Editing a nanobody against a Gemmatimonas monooxygenase

The target is an antibiotic biosynthesis monooxygenase from Gemmatimonas sp.: MSQSATTTPTTTPCLEIAVSDVHTSALDEFPAQQVAVHDALRAVPGFIASERLQGLSTPTLFADYITWASRESAEAAAAQMAVMPVAAGFMASIRTMRTFAHLPVQPSTSGEGGL

The starting nanobody, numbered sequentially rather than by an antibody scheme, is: QVQLVESGGGLVQAGGSLRLSCAASGNIDNILAAGWYRQTPGSQRELVATIGNKGGSFAGNTNYVDSVKGRFTISGDNAKNTVYLQMSSLKPEDTAVYYCNLFRYDSAIDQYYLYWGQGTQVTVSS

This is the structural model for those sequences.
Amino acid sequence: MSQSATTTPTTTPCLEIAVSDVHTSALDEFPAQQVAVHDALRAVPGFIASERLQGLSTPTLFADYITWASRESAEAAAAQMAVMPVAAGFMASIRTMRTFAHLPVQPSTSGEGGL
Amino acid sequence: QVQLVESGGGLVQAGGSLRLSCAASGNIDNILAAGWYRQTPGSQRELVATIGNKGGSFAGNTNYVDSVKGRFTISGDNAKNTVYLQMSSLKPEDTAVYYCNLFRYDSAIDQYYLYWGQGTQVTVSS
């Protein structure tokens, strides 16, 4: 593979990884609150895809994996989510964010030239 | 580490007023939003009000649950790192533990955090 493309950080996809502990009192409602937030994020500029995750042995552990077109779009979306009415229940249900980070996808190291 | 301390709760008669304060201390750079929430025993914690932090001040969008619109006002004082909830025309249905939160970006380690206070009791007698 010749690599003739990919030059700027603003065009690099960025993964949003959030891992949260949810209040025990919110467990019944949180999956629907997650869906509502993820659905609302589909309309936010730069959204590509998302996954909702829950712990196997720790039912209060949840994760959100969201792929954004750029780090800038991910950061703007995080600020917007914090004040969206649809996110109110979601935010109220989170006891602790264990992690919440934006990680740009690293450039490919697979052997594009080593085929 | 950020710590949040609510104050200003107490017992008040219906129709009365209270002002809640949420004082933040610690590494409080890059606050994105703050909010007030309330909870009664056996119920989920619910939104009361949120305020966005835009350009380093609490001057962003505000949101309120319908039941408090026109009665409650969220505000902030960035110089004091404090968020307020002014409550007026209080009703017995407003009785709850009130919690504040902050959503913050820690640029030193590229992490977002959500912080909760310990809560302050508001009791509205009929």

All structures and binding changes described here are computed predictions, not measurements.

The first trial makes two edits to the nanobody, L32->E in CDR1 and Y112->W in CDR3. L32 grazes the target's A79, while Y112 lies against target residues A78, F100 and H102 and shares a backbone hydrogen bond with F100. Predicted binding is about the same, so the starting design remains the parent. W112 keeps those contacts and adds the target's E75, though binder A33 loses touch with target A82. Tryptophan seems a fair substitute for this tyrosine.

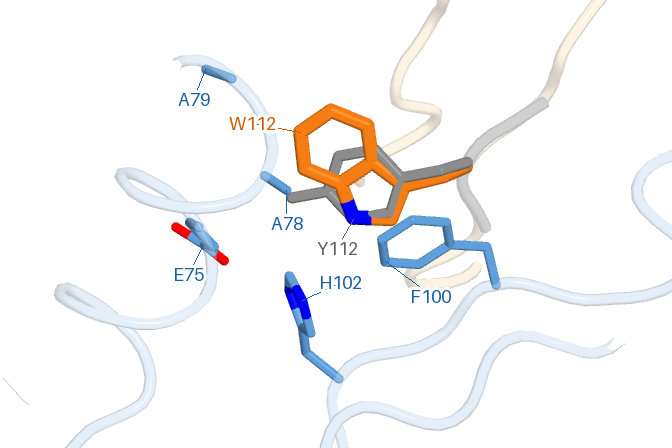
Y112->W, with the old side chain in gray, the new one in orange, and target residues E75, A78, A79, F100 and H102 in blue. The close-ups each come from a single predicted structure, whose polar contacts are dashed; the description keeps to bonds found in a majority of the models.

The second trial combines D110->N and Y112->S in CDR3. D110 forms a salt bridge with the target's R71, and Y112 rests on its A78, F100 and H102. The variant is expected to be a far weaker binder and is dropped. It cannot be placed reliably on the target, so its contacts are unknown. The lost charge, the lost ring or both could be responsible.

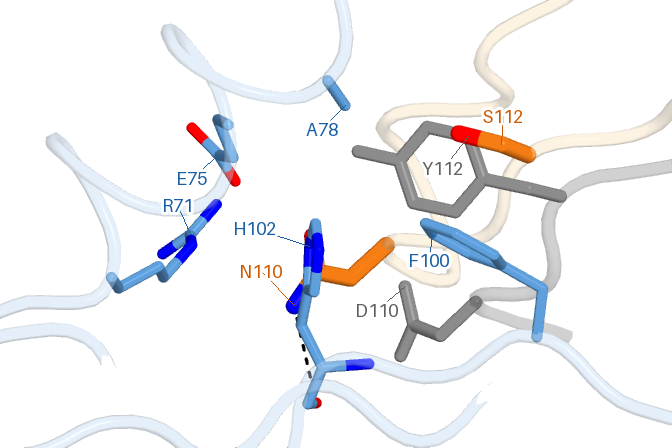
D110->N and Y112->S beside target residues R71, E75, A78, F100 and H102.

Next come L32->I and F103->M. L32 only brushes the target's A79, whereas F103, in CDR3, sits among target residues A82, M91, M97 and F100. The pair is predicted to be damaging, and the parent stays. I32 settles against A79 and binder T50 gains a hydrogen bond to the backbone of target V83, but M103 keeps only M91, and binder L114 loses target I94. A flexible methionine probably covers this hydrophobic patch less well than a ring, though the edits are not separated.

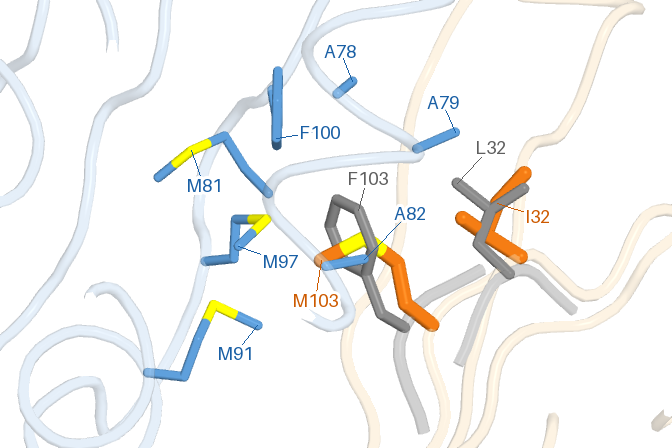
F103->M and L32->I with target residues including A79, A82, M91, M97 and F100.

The fourth trial makes Y112->S alone, removing the ring that meets the target's A78, F100 and H102. This design is predicted to bind much more weakly and is discarded. No dependable binding arrangement emerges. The serine is thus enough for a large predicted loss even with D110 intact, likely because it is too small to span those residues.

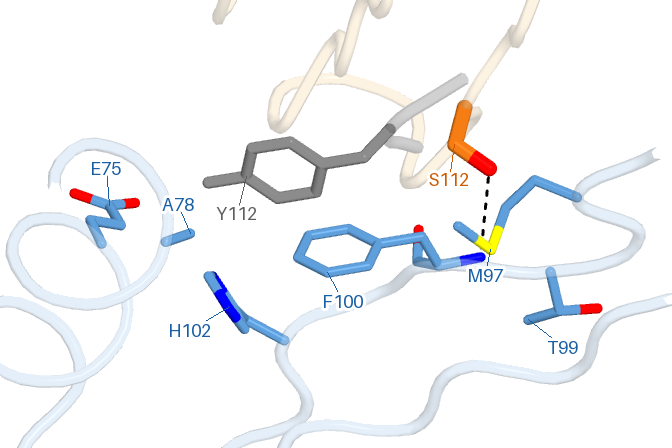
Y112->S near target residues including E75, A78, F100 and H102.

L114->T alters a CDR3 leucine that nestles against the target's M91, I94 and M97. The result is expected to be a weaker binder, so leucine stays. Threonine reaches only M97, suggesting that a shorter, more polar side chain is a poor match for this greasy surface.

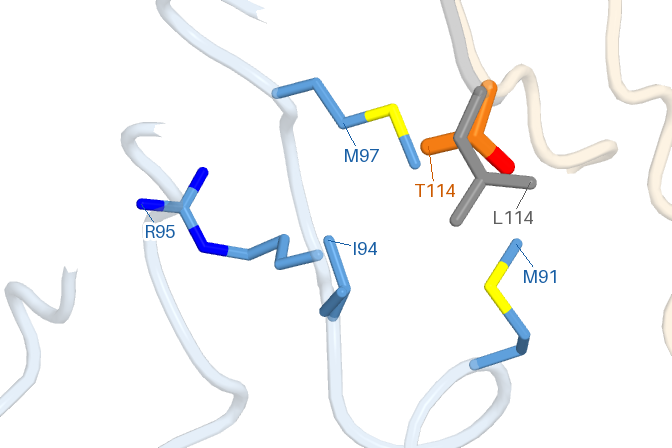
L114->T with target residues M91, I94, R95 and M97.

Y112->F removes just the hydroxyl from the ring lying on the target's A78, F100 and H102. The edit is predicted to be severely damaging and is not kept. There is no trustworthy model of the complex to explain why. Since the tryptophan variant holds up, the position may need an aromatic side chain that can also donate a hydrogen bond.

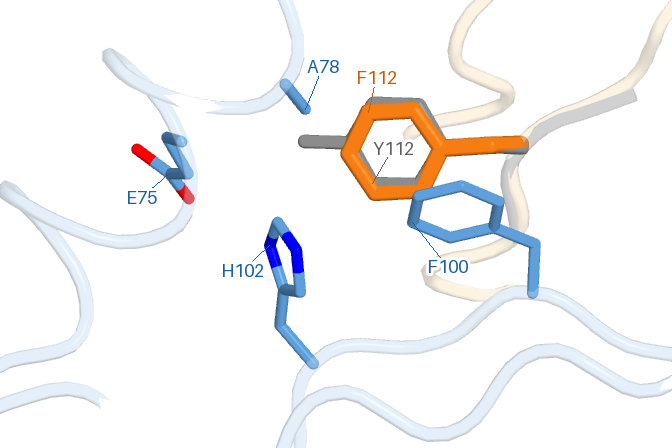
Y112->F alongside target residues E75, A78, F100 and H102.

In CDR1, A33->G deletes a methyl group that touches the target's A82. It is predicted to be tolerated, leaving the parent unchanged. Glycine hardly reaches A82, but neighboring binder residue L32 now meets target A78. Either the methyl contributes little or the new contact makes up for it.

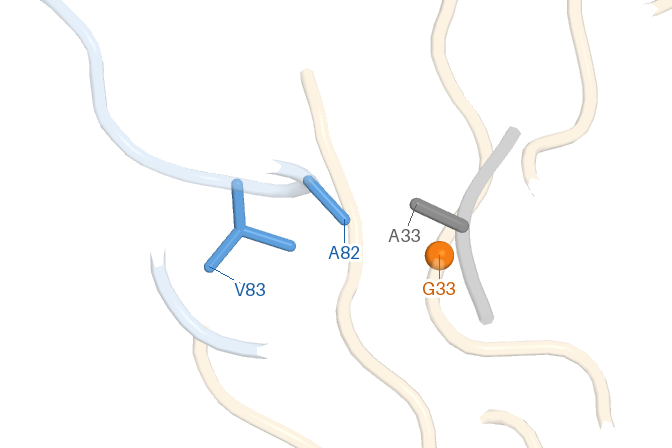
A33->G next to target residues A82 and V83.

The eighth trial pairs I51->L in CDR2 with Y112->N. I51 skims the target's V83, and Y112 covers its A78, F100 and H102. Much weaker binding is predicted, and both edits are set aside. The nanobody's placement is again uncertain. Earlier trials point to the missing tyrosine, implying that polarity without a ring is insufficient, but I51->L could contribute.

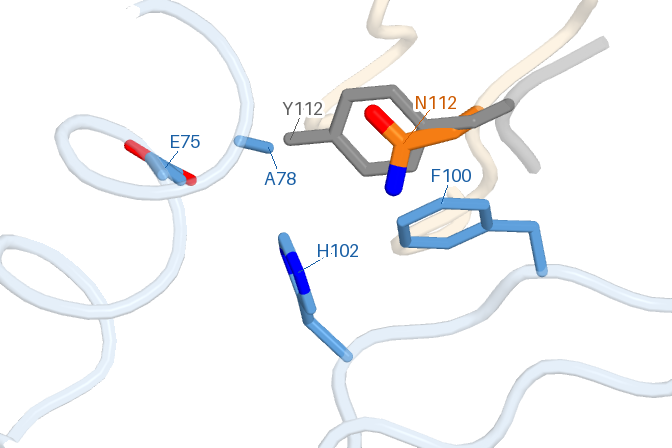
Y112->N with target residues E75, A78, F100 and H102.

K54->E reverses the charge of a CDR2 residue that has no consistent contact with the target. The variant is predicted to bind more tightly and becomes the parent. E54 has no regular partner either, so contacts do not explain the gain. A longer-range electrostatic effect is one possibility.

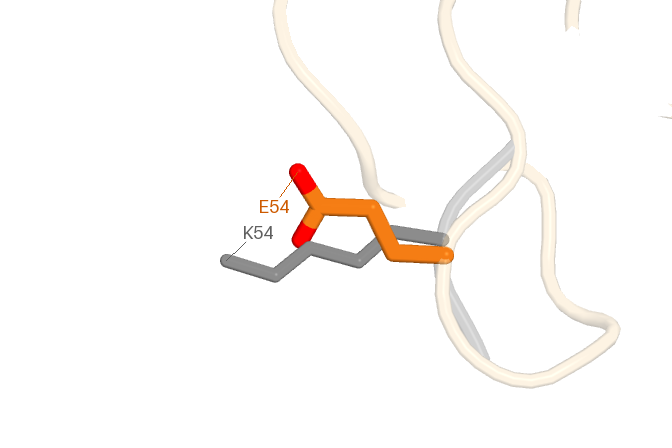
K54->E, with no target residue close enough to be drawn.

L114->Y puts an aromatic ring where leucine meets the target's M91, I94 and M97. This is expected to give a weaker binder and is not carried forward. Tyrosine retains only M91. Binder residues Y37, Q44 and T50 find new contacts, but Q44 leaves target E29, F103 loses target M97, and W116 loses its hydrogen bond to the backbone of target I94. Tyrosine's shape or hydroxyl may fit badly here and displace its neighbors.

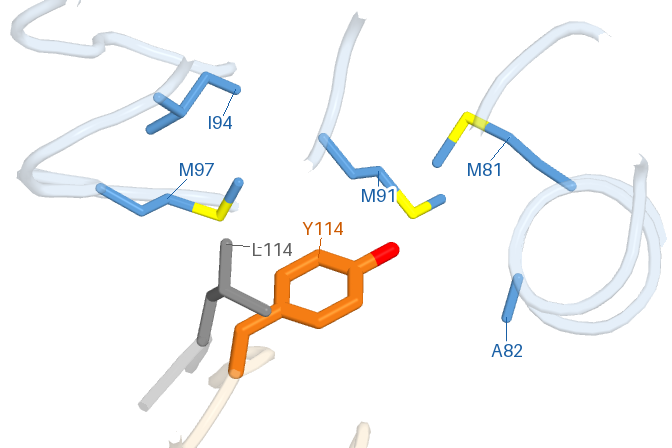
L114->Y among target residues M81, A82, M91, I94 and M97.

The eleventh trial makes G52->E and L114->W. G52, in CDR2, lightly touches the target's V83, while L114 lies on its M91, I94 and M97. Together the edits are predicted to be highly advantageous, and both join the parent. E52 still only grazes V83. W114 keeps leucine's partners, adds target M81, F90 and F100, and hydrogen bonds to the backbone of M91. In the binder's framework, Y37 moves from target A92 to A88 and M91, and L47 gains target P85, while binder A33 and Q44 lose contacts. The broad indole probably fills the hydrophobic patch more completely, although this trial alone cannot assign the credit.

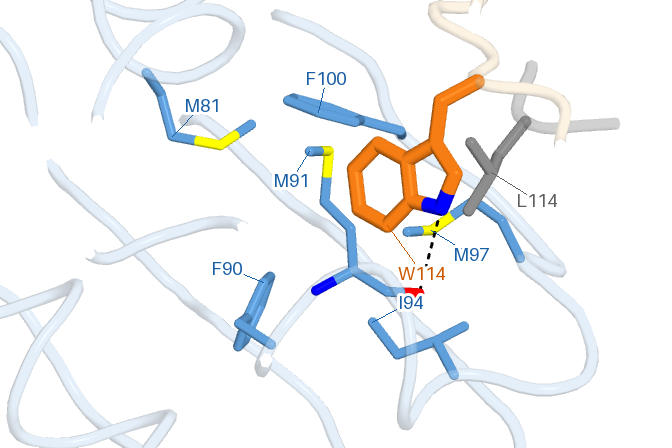
L114->W with target residues M81, F90, M91, I94, M97 and F100.

L32->I and Y113->F change CDR1 and CDR3 residues that make no lasting target contact in this parent. The design is expected to be a stronger binder and takes over as parent. I32 rests on the target's A79, and F113 brushes its M97. Branched isoleucine may sit more snugly against the helix carrying A79, but either edit could supply the gain.

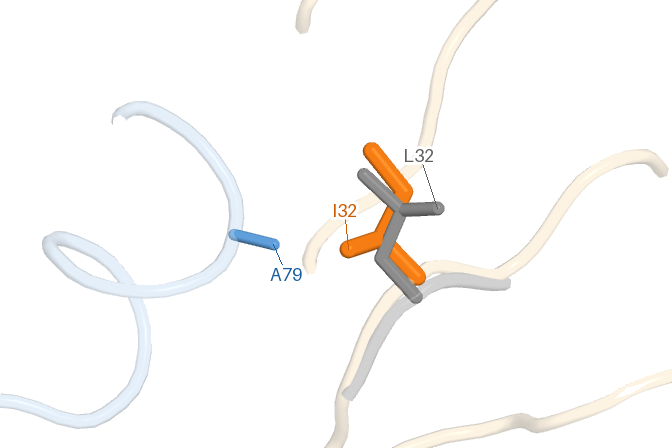
L32->I beside target residue A79.

W114->L restores the original leucine where tryptophan touches the target's M81, F90, M91, I94, M97 and F100. The reverted design is predicted to bind more weakly, so tryptophan stays. Leucine reaches only M91, I94 and M97 and lacks the hydrogen bond to M91. Binder Y37 slips back to target A92, giving up A88, M91 and a hydrogen bond to the backbone of A82. This single edit shows that W114 itself matters to the prediction, probably through both its packing and its effect on Y37.

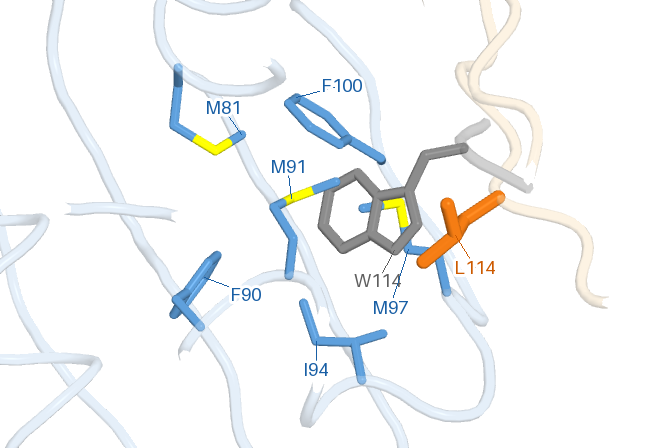
W114->L amid target residues M81, F90, M91, I94, M97 and F100.

Q111->M replaces a CDR3 glutamine that leans on the target's T99 and hydrogen bonds to the backbone of its F100. Predicted binding hardly changes, and the parent is retained. Methionine keeps the T99 contact without the hydrogen bond, which suggests that bond is dispensable.

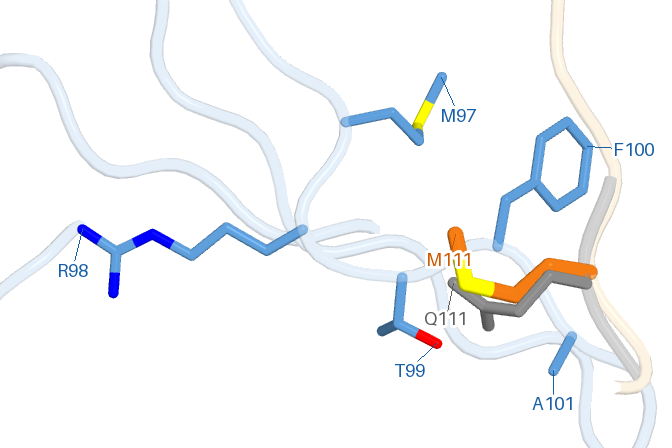
Q111->M along target residues M97, R98, T99, F100 and A101.

E52->F swaps a CDR2 glutamate that just reaches the target's V83 for a hydrophobic ring. The variant is expected to be a far weaker binder and is rejected. F52 presses on target A79 and V83, while binder Q111 loses its hydrogen bond to target F100. Losing that bond is tolerated in the previous trial, so the contacts do not readily explain so large a drop. The rigid ring may crowd the interface.

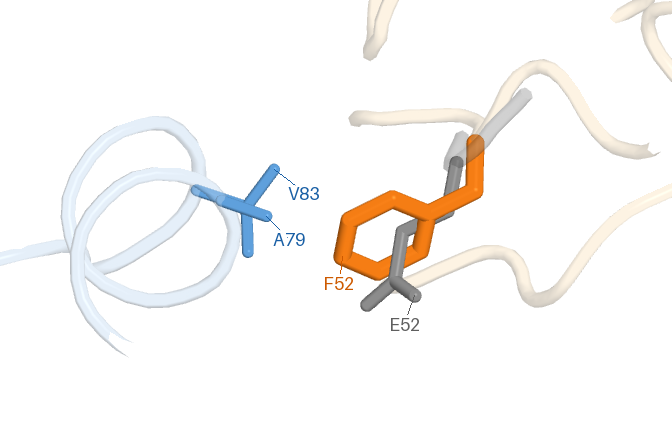
E52->F near target residues A79 and V83.

The best design carries L32->I, G52->E, K54->E, Y113->F and L114->W, and is predicted to bind far more tightly than the start, with a confidently modelled interface.

Its sequence is: QVQLVESGGGLVQAGGSLRLSCAASGNIDNIIAAGWYRQTPGSQRELVATIENEGGSFAGNTNYVDSVKGRFTISGDNAKNTVYLQMSSLKPEDTAVYYCNLFRYDSAIDQYFWYWGQGTQVTVSS

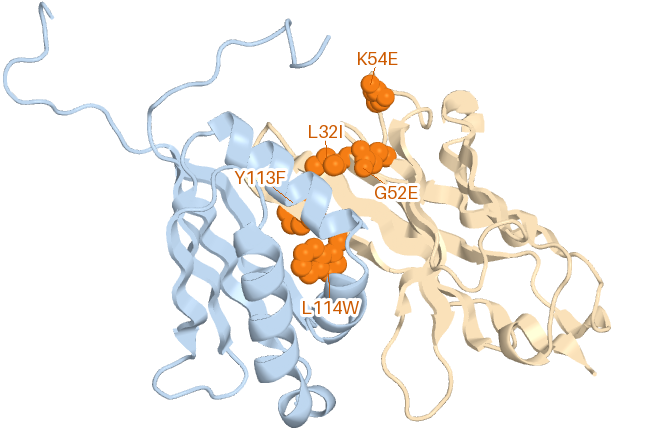
The whole final complex, with the target in pale blue, the binder in pale orange and side chains that differ from the start as orange spheres.

Against this target, the predictions favor an aromatic CDR3 covering the hydrophobic surface between the target's helical residues A78, A82 and M91 and its strand residues M97 to H102. Binder position 114 does best with tryptophan, which combines broad packing with a hydrogen bond to the target's backbone. Position 112 favors tyrosine, with tryptophan apparently acceptable, and position 103 seems to prefer phenylalanine. Binder residues Y37, Q44, R45, L47, T50 and W116 complete the interface, though none is edited here.

At the binder's edges, the predictions favor glutamate over lysine at 54 and the pairing of I32 with F113, while allowing glycine at 33 and methionine at 111. They argue against threonine or tyrosine at 114, phenylalanine at 52, and anything at 112 that gives up either the ring or its polar group.